A cysteine, the only one in its chain, sits on a helix among leucine, phenylalanine and aspartate side chains in the site considered here. The target is an anti-sigma factor antagonist from an Acidobacteriota bacterium, possibly just one domain of it, and the binder is a nanobody. Every structure and binding outcome here is a prediction, with no experiment behind it.

Target sequence: MMQLEIGEKADVRIVRVKEAKLTYPNLSAFFAEVRQLVEGGTRKLLIDLSAVTYIDSASIGCLMDIYRLMQDRGGAVKLAGVQPRVETMISMTGVHKLIDLHREEGTALEAFGPAGGGKKKGKADA

Starting nanobody: QVQLVESGGGLVQAEGSLRLSCLVSGDTFLLFSMGWYRQAPGKQREFVARIYNFDPPKYADSVRGRFTISKDNSKKTLYLQMGSLQPEDTAVYYCRLDGLGSYWGQGTQVTVSS

The two are predicted to dock like this:
């Protein structure tokens, strides 16, 4: 069973992965949890990978599915707490050009901007 | 570099079926969402279907229940199974990949006669 901690700050939903490895076979459960949040209205999604020391290519494909899910709904996803090995694995694929990687949660939260950082639907957190 | 080659188009009678294929070259097949679009004469290109690695596929309302998108990761091939075809389905069908970049195929003609 995938260990996740779900939180929220302002209008940003935070999904903290509490596993050291984000790999098959946990990916379907992980994606299902994220999809539920998005169907529930989440449009600013922060995935905290601070406990994660390893990911595989399927996991990066899962992150790409999450990215597109958010894009399709006018939202955004960012990664926080990305450790050096995981950053290297993501960067080798070029995915970092689409999904922002942040060392710390605070920096990622600021990158969404004031509670309406996007001009799309995200300005409505007041 | 990513290249896309569509095939499987042609002339078919109304209520008939066709299966389109899109062969994808390149090293990063799993990093793309994949889809089919179509353009009828005099109309703008429109969405038909999209497939993901984990998320369920999406369909335009006009094709839901009649068309099925699928892929074979080992063959790097995207498919569109088109059933119960109607003259209104006549169009050039395009394979599209979105991910690290956005790529279009050259298209394959589907013509449905009454």
């Amino acid at each position: 069973m995938m260990q996740l901690e779900i939180g929220e700050k302002a209008d940003v939903r935070i999904v903290r992965v509490k596993e050291a490895k984000l790999t098959y076979p946990n990916l379907s459960a992980f994606f299902a949890e994220v999809r539920q949040l998005v169907e529930g209205g989440t449009r600013k999604l922060l995935i905290d990978l601070s406990a994660v020391t390893y990911i595989d290519s399927a996991s990066i494909g899962c992150l790409m599915d999450i990215y597109r899910l958010m894009q399709d709904r006018g939202g955004a996803v960012k990664l926080a707490g990305v450790q050096p090995r995981v950053e290297t694995m993501i960067s080798m694929t070029g995915v970092h050009k689409l999904i922002d990687l942040h060392r710390e949660e605070g920096t990622a939260l600021e990158a969404f901007g004031p509670a309406g950082g996007g001009k799309k639907k995200g300005k409505a957190d007041a | 570099q990513v290249q896309l080659v569509e095939s499987g188009g042609g002339l078919v009678q109304a209520e008939g079926s066709l299966r389109l294929s899109c062969l994808v070259s390149g090293d990063t097949f799993l990093l793309f969402s994949m889809g089919w679009y179509r353009q009828a004469p005099g109309k703008q290109r429109e969405f038909v279907a999209r497939i993901y690695n984990f998320d369920p596929p999406k369909y335009a309302d006009s094709v839901r229940g009649r068309f099925t998108i699928s892929k074979d990761n080992s063959k790097k091939t995207l498919y569109l199974q088109m059933g119960s075809l109607q003259p209104e389905d006549t169009a050039v069908y395009y394979c599209r990949l979105d991910g690290l970049g956005s790529y279009w195929g050259q298209g394959t003609q589907v013509t449905v006669s009454s």

Numbering is sequential along each chain, with no antibody scheme. At the start, the binder's CDR2 places Phe54 against that cysteine, Cys62, and the target's Leu27, Ser28, Phe31 and Asp65. The binder's Asp55 and Lys58 form salt bridges with the target's Arg35 and Asp72. Leu31 in CDR1 meets the target's Ile60 and Thr93, and Leu100 in CDR3 meets its Gly94 and Leu98. This design is the running best to begin with, and all changes are made in the binder.

F54R, in CDR2, gives a much poorer predicted binder. The phenylalanine lay in a largely nonpolar patch, its backbone hydrogen-bonded to the target's Asp65, whereas the arginine variant cannot be placed reliably. A flexible, charged side chain probably suits that patch badly, even with an aspartate nearby.

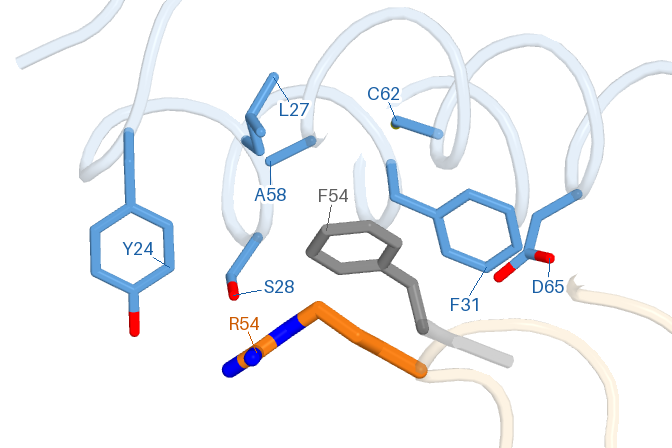
F54R overlaid on the earlier pose, with the old side chain gray, the new one orange and the target's Leu27, Phe31, Cys62 and Asp65 among the residues in blue. Only one of the repeated predictions is pictured each time, with dashes for its possible hydrogen bonds; some don't hold up in repeat predictions, and the text doesn't count them.

With F54I, D98Y and G99S together, predicted affinity falls sharply. The two CDR3 residues only grazed the target's Arg68, with Gly99 also brushing its Leu98. Losing the Phe54 ring is the natural suspect, but the pose is uncertain and the changes cannot be separated.

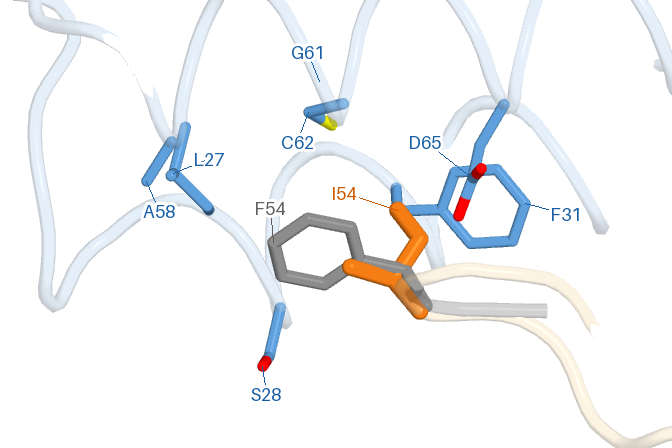
F54I overlaid on the earlier pose, near the target's Leu27, Phe31 and Cys62.

Combining F32P and S33I in CDR1 with L100H in CDR3 is predicted to be very harmful. The binder's Phe32 had no steady contact and Ser33 hardly any, while Leu100 rested on the target's Gly94 and Leu98. No dependable pose emerges. Proline may distort CDR1, or histidine may be too polar to replace the leucine.

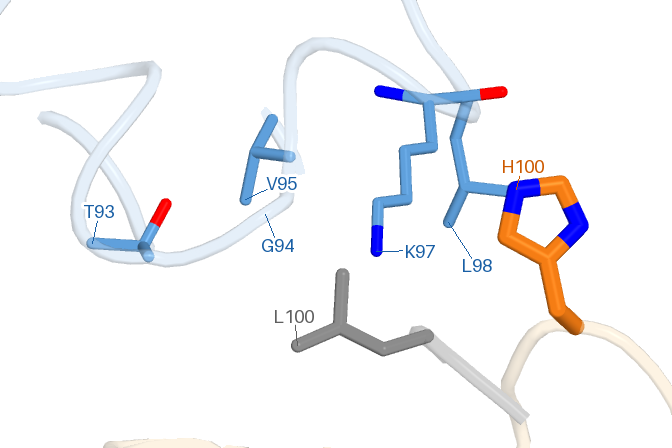
L100H overlaid on the earlier pose, beside the target's Gly94, Lys97 and Leu98.

A variant carrying Y52F, F54L and G99Y is far less likely to bind, by the model. It removes the hydroxyl from the binder's Tyr52, which leaned on the target's Arg68, takes the ring from position 54 and adds bulk to CDR3. With no trustworthy placement, the cause stays open.

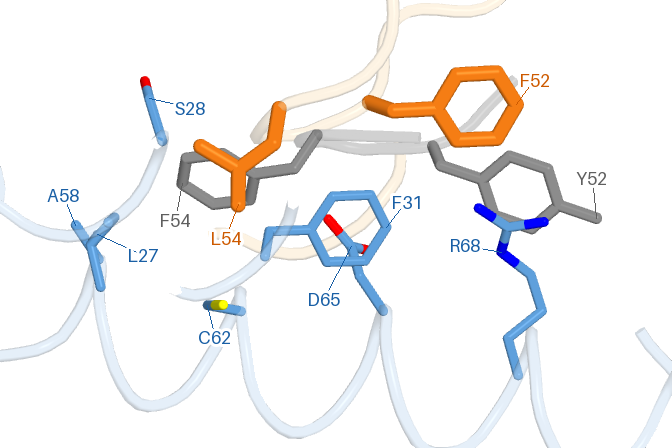
F54L and Y52F, with the target's Phe31, Cys62, Asp65 and Arg68.

S33D, F54V and L100Q together are predicted to weaken binding. Valine is much smaller than the ring it replaces, and glutamine brings a polar amide to where leucine met the target's Leu98. Either could cost nonpolar contact, although the pose is too uncertain to tell.

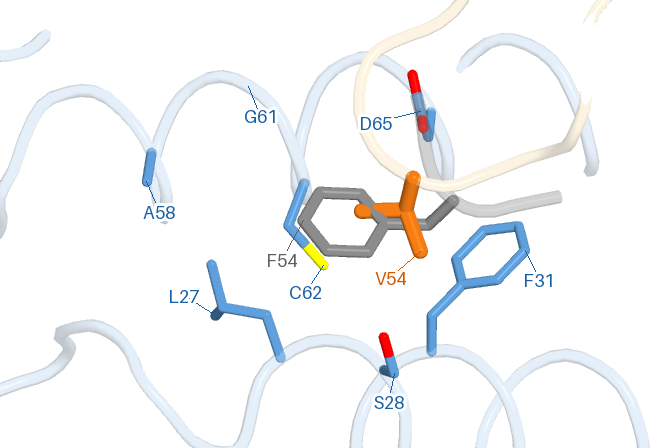
F54V among the target's Leu27, Phe31, Gly61 and Cys62.

L31F, in CDR1, is predicted to be harmless, leaving binding about level. The ring keeps the leucine's contacts with the target's Ile60 and Thr93 and adds Ser57, while the binder's Asn53 gains a hydrogen bond to Asp65. The extra contacts bring no clear benefit, and the leucine stays.

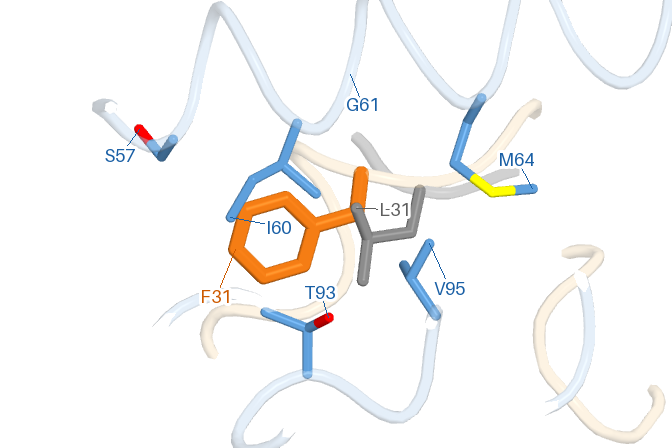
L31F beside the target's Ser57, Ile60 and Thr93.

L31I makes a better predicted binder and becomes the running best. Isoleucine touches the same target residues as leucine, Ile60 and Thr93, so the contacts do not explain the gain. Branching closer to the backbone may fit this surface better or steady the loop.

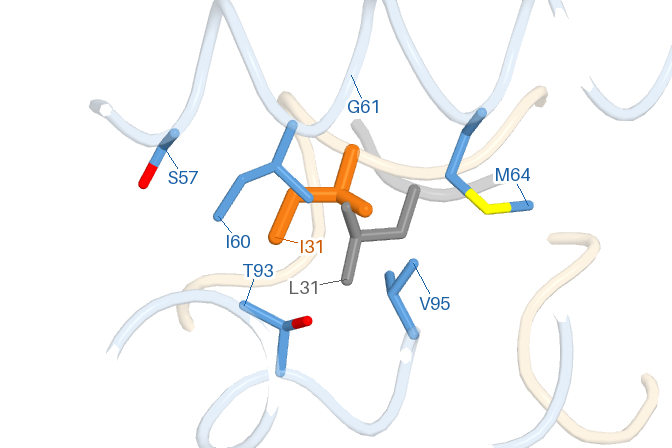
L31I beside the target's Ile60, Met64 and Thr93.

With N53F, in CDR2, predicted affinity falls steeply. In the running best, Asn53 lies against the target's Gly61 and hydrogen-bonds to its backbone, while its own backbone bonds to Asp65. The variant has no reliable pose. So close an approach to the helix probably leaves little room for a ring, which also cannot replace the amide's hydrogen bond.

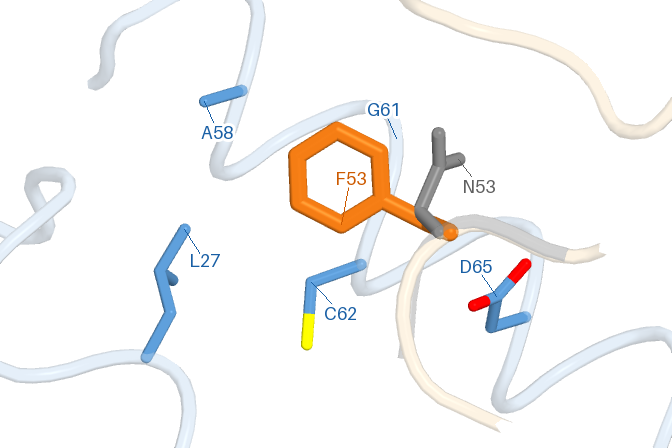
N53F near the target's Gly61, Cys62 and Asp65.

S33K, in CDR1, is predicted to weaken binding greatly. The serine had no steady partner, and the lysine forms a salt bridge with Asp125 near the target's C-terminus, but the pose shifts. The binder's Phe32 picks up the target's Tyr67, Arg68 and Leu98, while its Leu30 loses Ser57 and its Ile31 loses Ile60 and Thr93. Here the new contacts apparently fail to repay the lost ones.

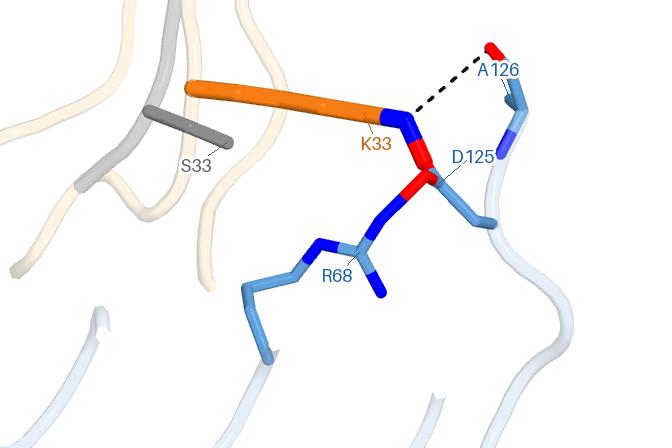
S33K with the target's Arg68, Asp125 and Ala126.

The combination of F54D, D55L and L100F is a far poorer predicted binder, and the model cannot settle on a pose. It gives up the salt bridge to the target's Arg35 and enlarges the side chain facing its Leu98. It also puts a carboxylate in the nonpolar patch beside the target's Asp65, plausibly the greatest cost, though this is not isolated.

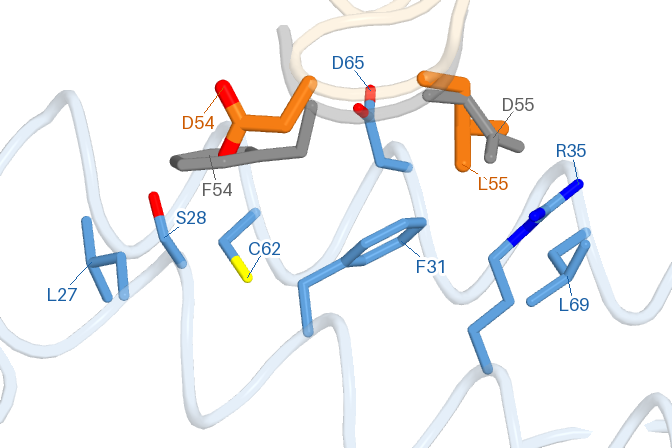
F54D and D55L overlaid on the earlier pose, near the target's Phe31, Arg35, Cys62 and Asp65.

F54L alone is predicted to be very harmful. The ring's contacts, from the target's Leu27 across to Asp65, give way to an uncertain pose. Since leucine is also hydrophobic, the patch seems to need the size or flat shape of phenylalanine as well.

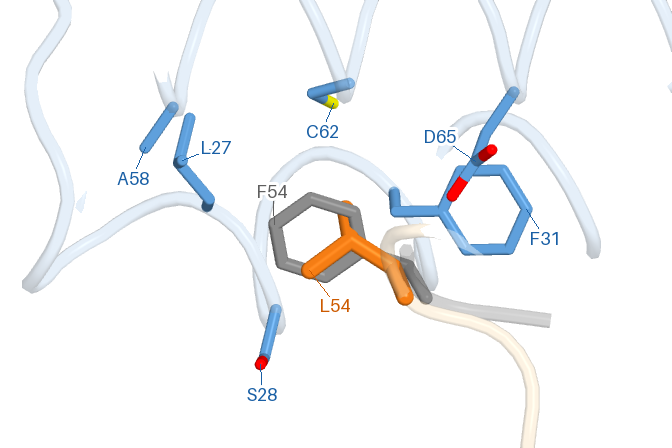
F54L among the target's Leu27, Ser28, Phe31 and Cys62.

F54I alone makes the nanobody much less likely to bind, by the model. Isoleucine still touches the target's Phe31 and Cys62 and keeps the backbone hydrogen bond to Asp65, but it no longer reaches Leu27 or Ser28. The binder's Ile31 also loses the target's Ile60. The smaller side chain appears to fill only part of the patch.

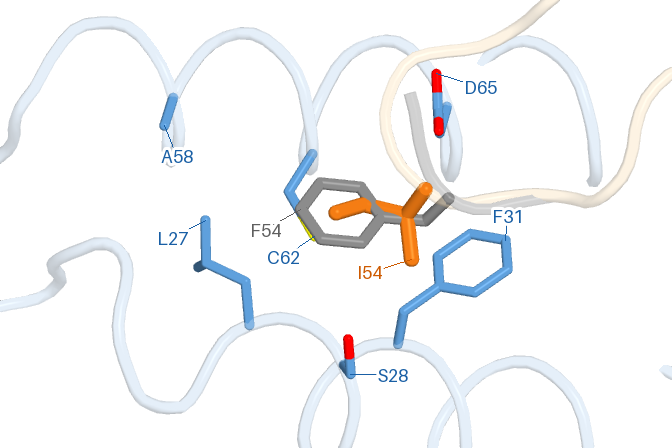
F54I among the target's Leu27, Ser28, Phe31 and Cys62.

With T28L, D55L and G99F, predicted affinity rises, and all three enter the running best. Leu55 gives up the Arg35 salt bridge but lies against the target's Phe31, Asp65, Arg68 and Leu69, keeping its backbone bond to Asp65. Phe99 reaches the target's Gly94 where glycine had no steady contact, and Leu28, in CDR1, brushes Thr93. The binder's Asn53 loses its hold on Gly61. Added nonpolar contact may outweigh the losses, but no single change can take the credit.

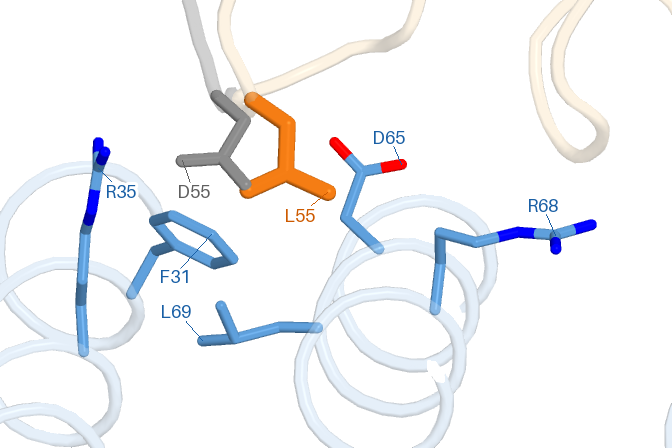
D55L with the target's Phe31, Arg35, Arg68 and Leu69.

L30V, N53P and L100V together are predicted to weaken binding severely. Position 30 trades the target's Ser57 for Ala58, and position 100 trades Leu98 for Gly94. Pro53 touches Gly61 and Asp65 but loses the backbone hydrogen bond to Asp65, as expected of a residue without an amide hydrogen. The binder's Phe54 also loses the target's Ser28, and Phe99 moves from Gly94 to Thr93, so the cost may be spread across the loops.

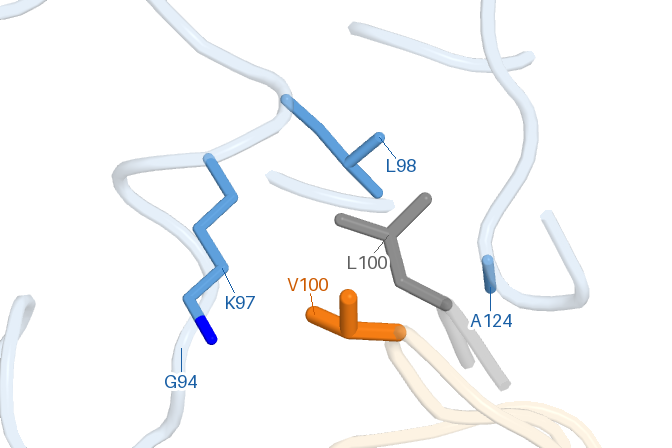
L100V beside the target's Gly94, Lys97 and Leu98.

L28Q, F32V and F99A yield a much poorer predicted binder. Gln28 skims the target's Thr93 just as leucine did. The binder's Phe32 had come to rest on the target's Met64 and Val95, and Phe99 on Gly94, and neither smaller replacement keeps a steady contact. Removing the two rings probably uncovers this hydrophobic surface.

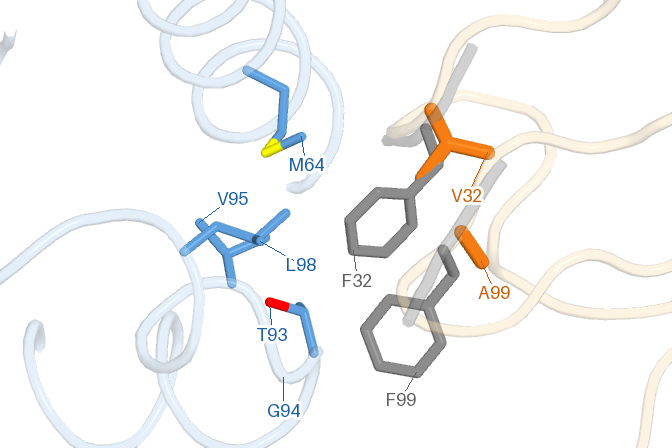
F32V and F99A facing the target's Met64, Gly94 and Val95.

L28M, S33K and K58Q are together predicted to be helpful, and this variant becomes the running best. Met28 settles against the target's Thr93, while Lys33 lies along Arg68 and hydrogen-bonds to the backbone of Ala126. Gln58 gives up the Asp72 salt bridge. The binder's Ile31 leaves Ser57, gaining Val95 and a backbone hydrogen bond to Arg68. Its Leu30 gains Ala58, and its Phe32 loses Met64 and Val95. S33K alone was predicted to be very harmful in an earlier design, so its effect seems to depend on the surrounding residues.

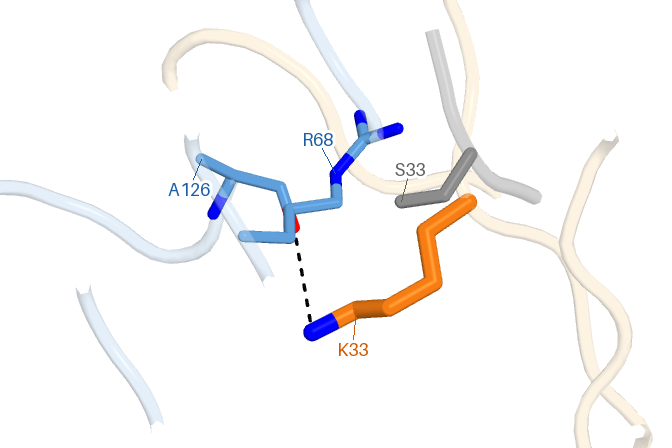
S33K with the target's Arg68 and Ala126.

With L30I, F54S and L100G, predicted affinity drops a long way. Leu30 had touched the target's Ala58, and Leu100 its Gly94, Lys97 and Leu98. No reliable pose remains, plausibly because serine and glycine strip large nonpolar side chains from two separate patches.

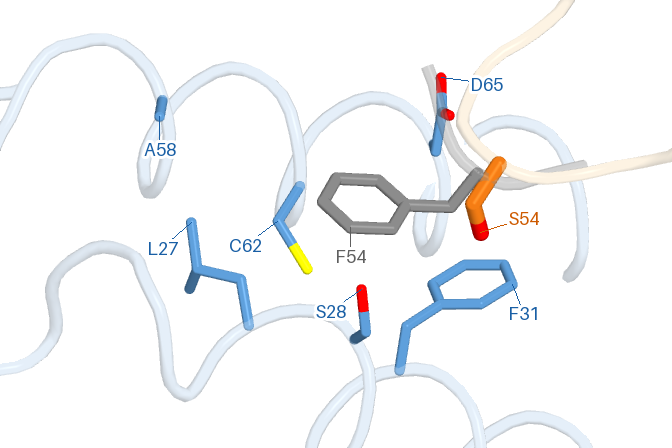
F54S overlaid on the earlier pose, near the target's Leu27, Phe31 and Cys62.

L30Y, F54S and L100I likewise make a far poorer predicted binder with an uncertain pose. Keeping a hydrophobic side chain at position 100 and adding a ring at 30 does not rescue the serine variant. That fits a need for Phe54, although the other changes may contribute.

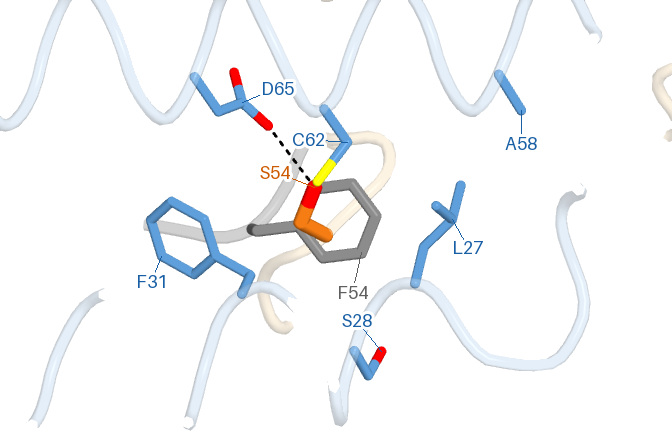
F54S among the target's Leu27, Ser28, Phe31 and Cys62.

The best design overall carries T28M, L31I, S33K, D55L, K58Q and G99F. It is a far better predicted binder than the start, and its interface is modelled with confidence.

Final nanobody: QVQLVESGGGLVQAEGSLRLSCLVSGDMFLIFKMGWYRQAPGKQREFVARIYNFLPPQYADSVRGRFTISKDNSKKTLYLQMGSLQPEDTAVYYCRLDFLGSYWGQGTQVTVSS

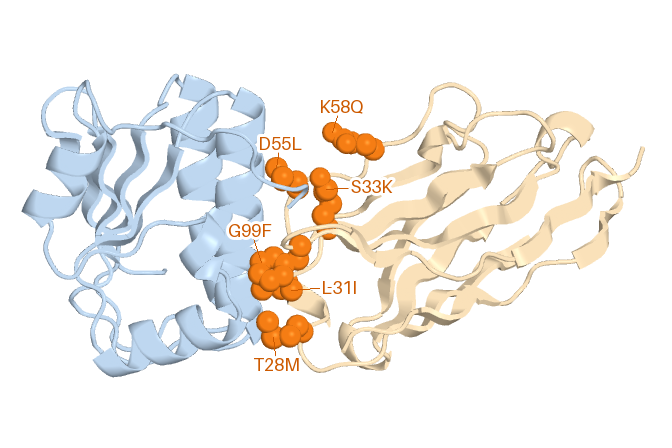
The final complex, with the target pale blue, the binder pale orange and the side chains that differ from the start as orange spheres.

The predictions favor, above all, phenylalanine at binder position 54, against the target's Leu27, Ser28, Phe31 and Cys62. Arginine, leucine and isoleucine each fare much worse there on their own. Beside it, they favor keeping Asn53 and the backbone hydrogen bonds from both residues to the target's Asp65, and avoiding a ring or probably proline at 53. Tyr52 rests on the target's Asp65 and Arg68, and Leu55 covers its Phe31 and Leu69.

On the other side of the site, the favored design is mostly hydrophobic. The binder's Phe99 spans the target's Met64, Thr93, Gly94, Val95 and Leu98, and Leu100 lies against Gly94, Lys97 and Leu98. Isoleucine is preferred at binder position 31, the only gain traced to a single change. Support for Met28, Lys33, Leu55, Phe99 and Leu100 comes only from combined changes.

Salt bridges appear to matter less, since the best design does without the original ones to the target's Arg35 and Asp72. The predictions favor keeping the nonpolar patches covered and the CDR2 backbone bonded to Asp65, and avoiding new charge pairs that come at the expense of existing packing.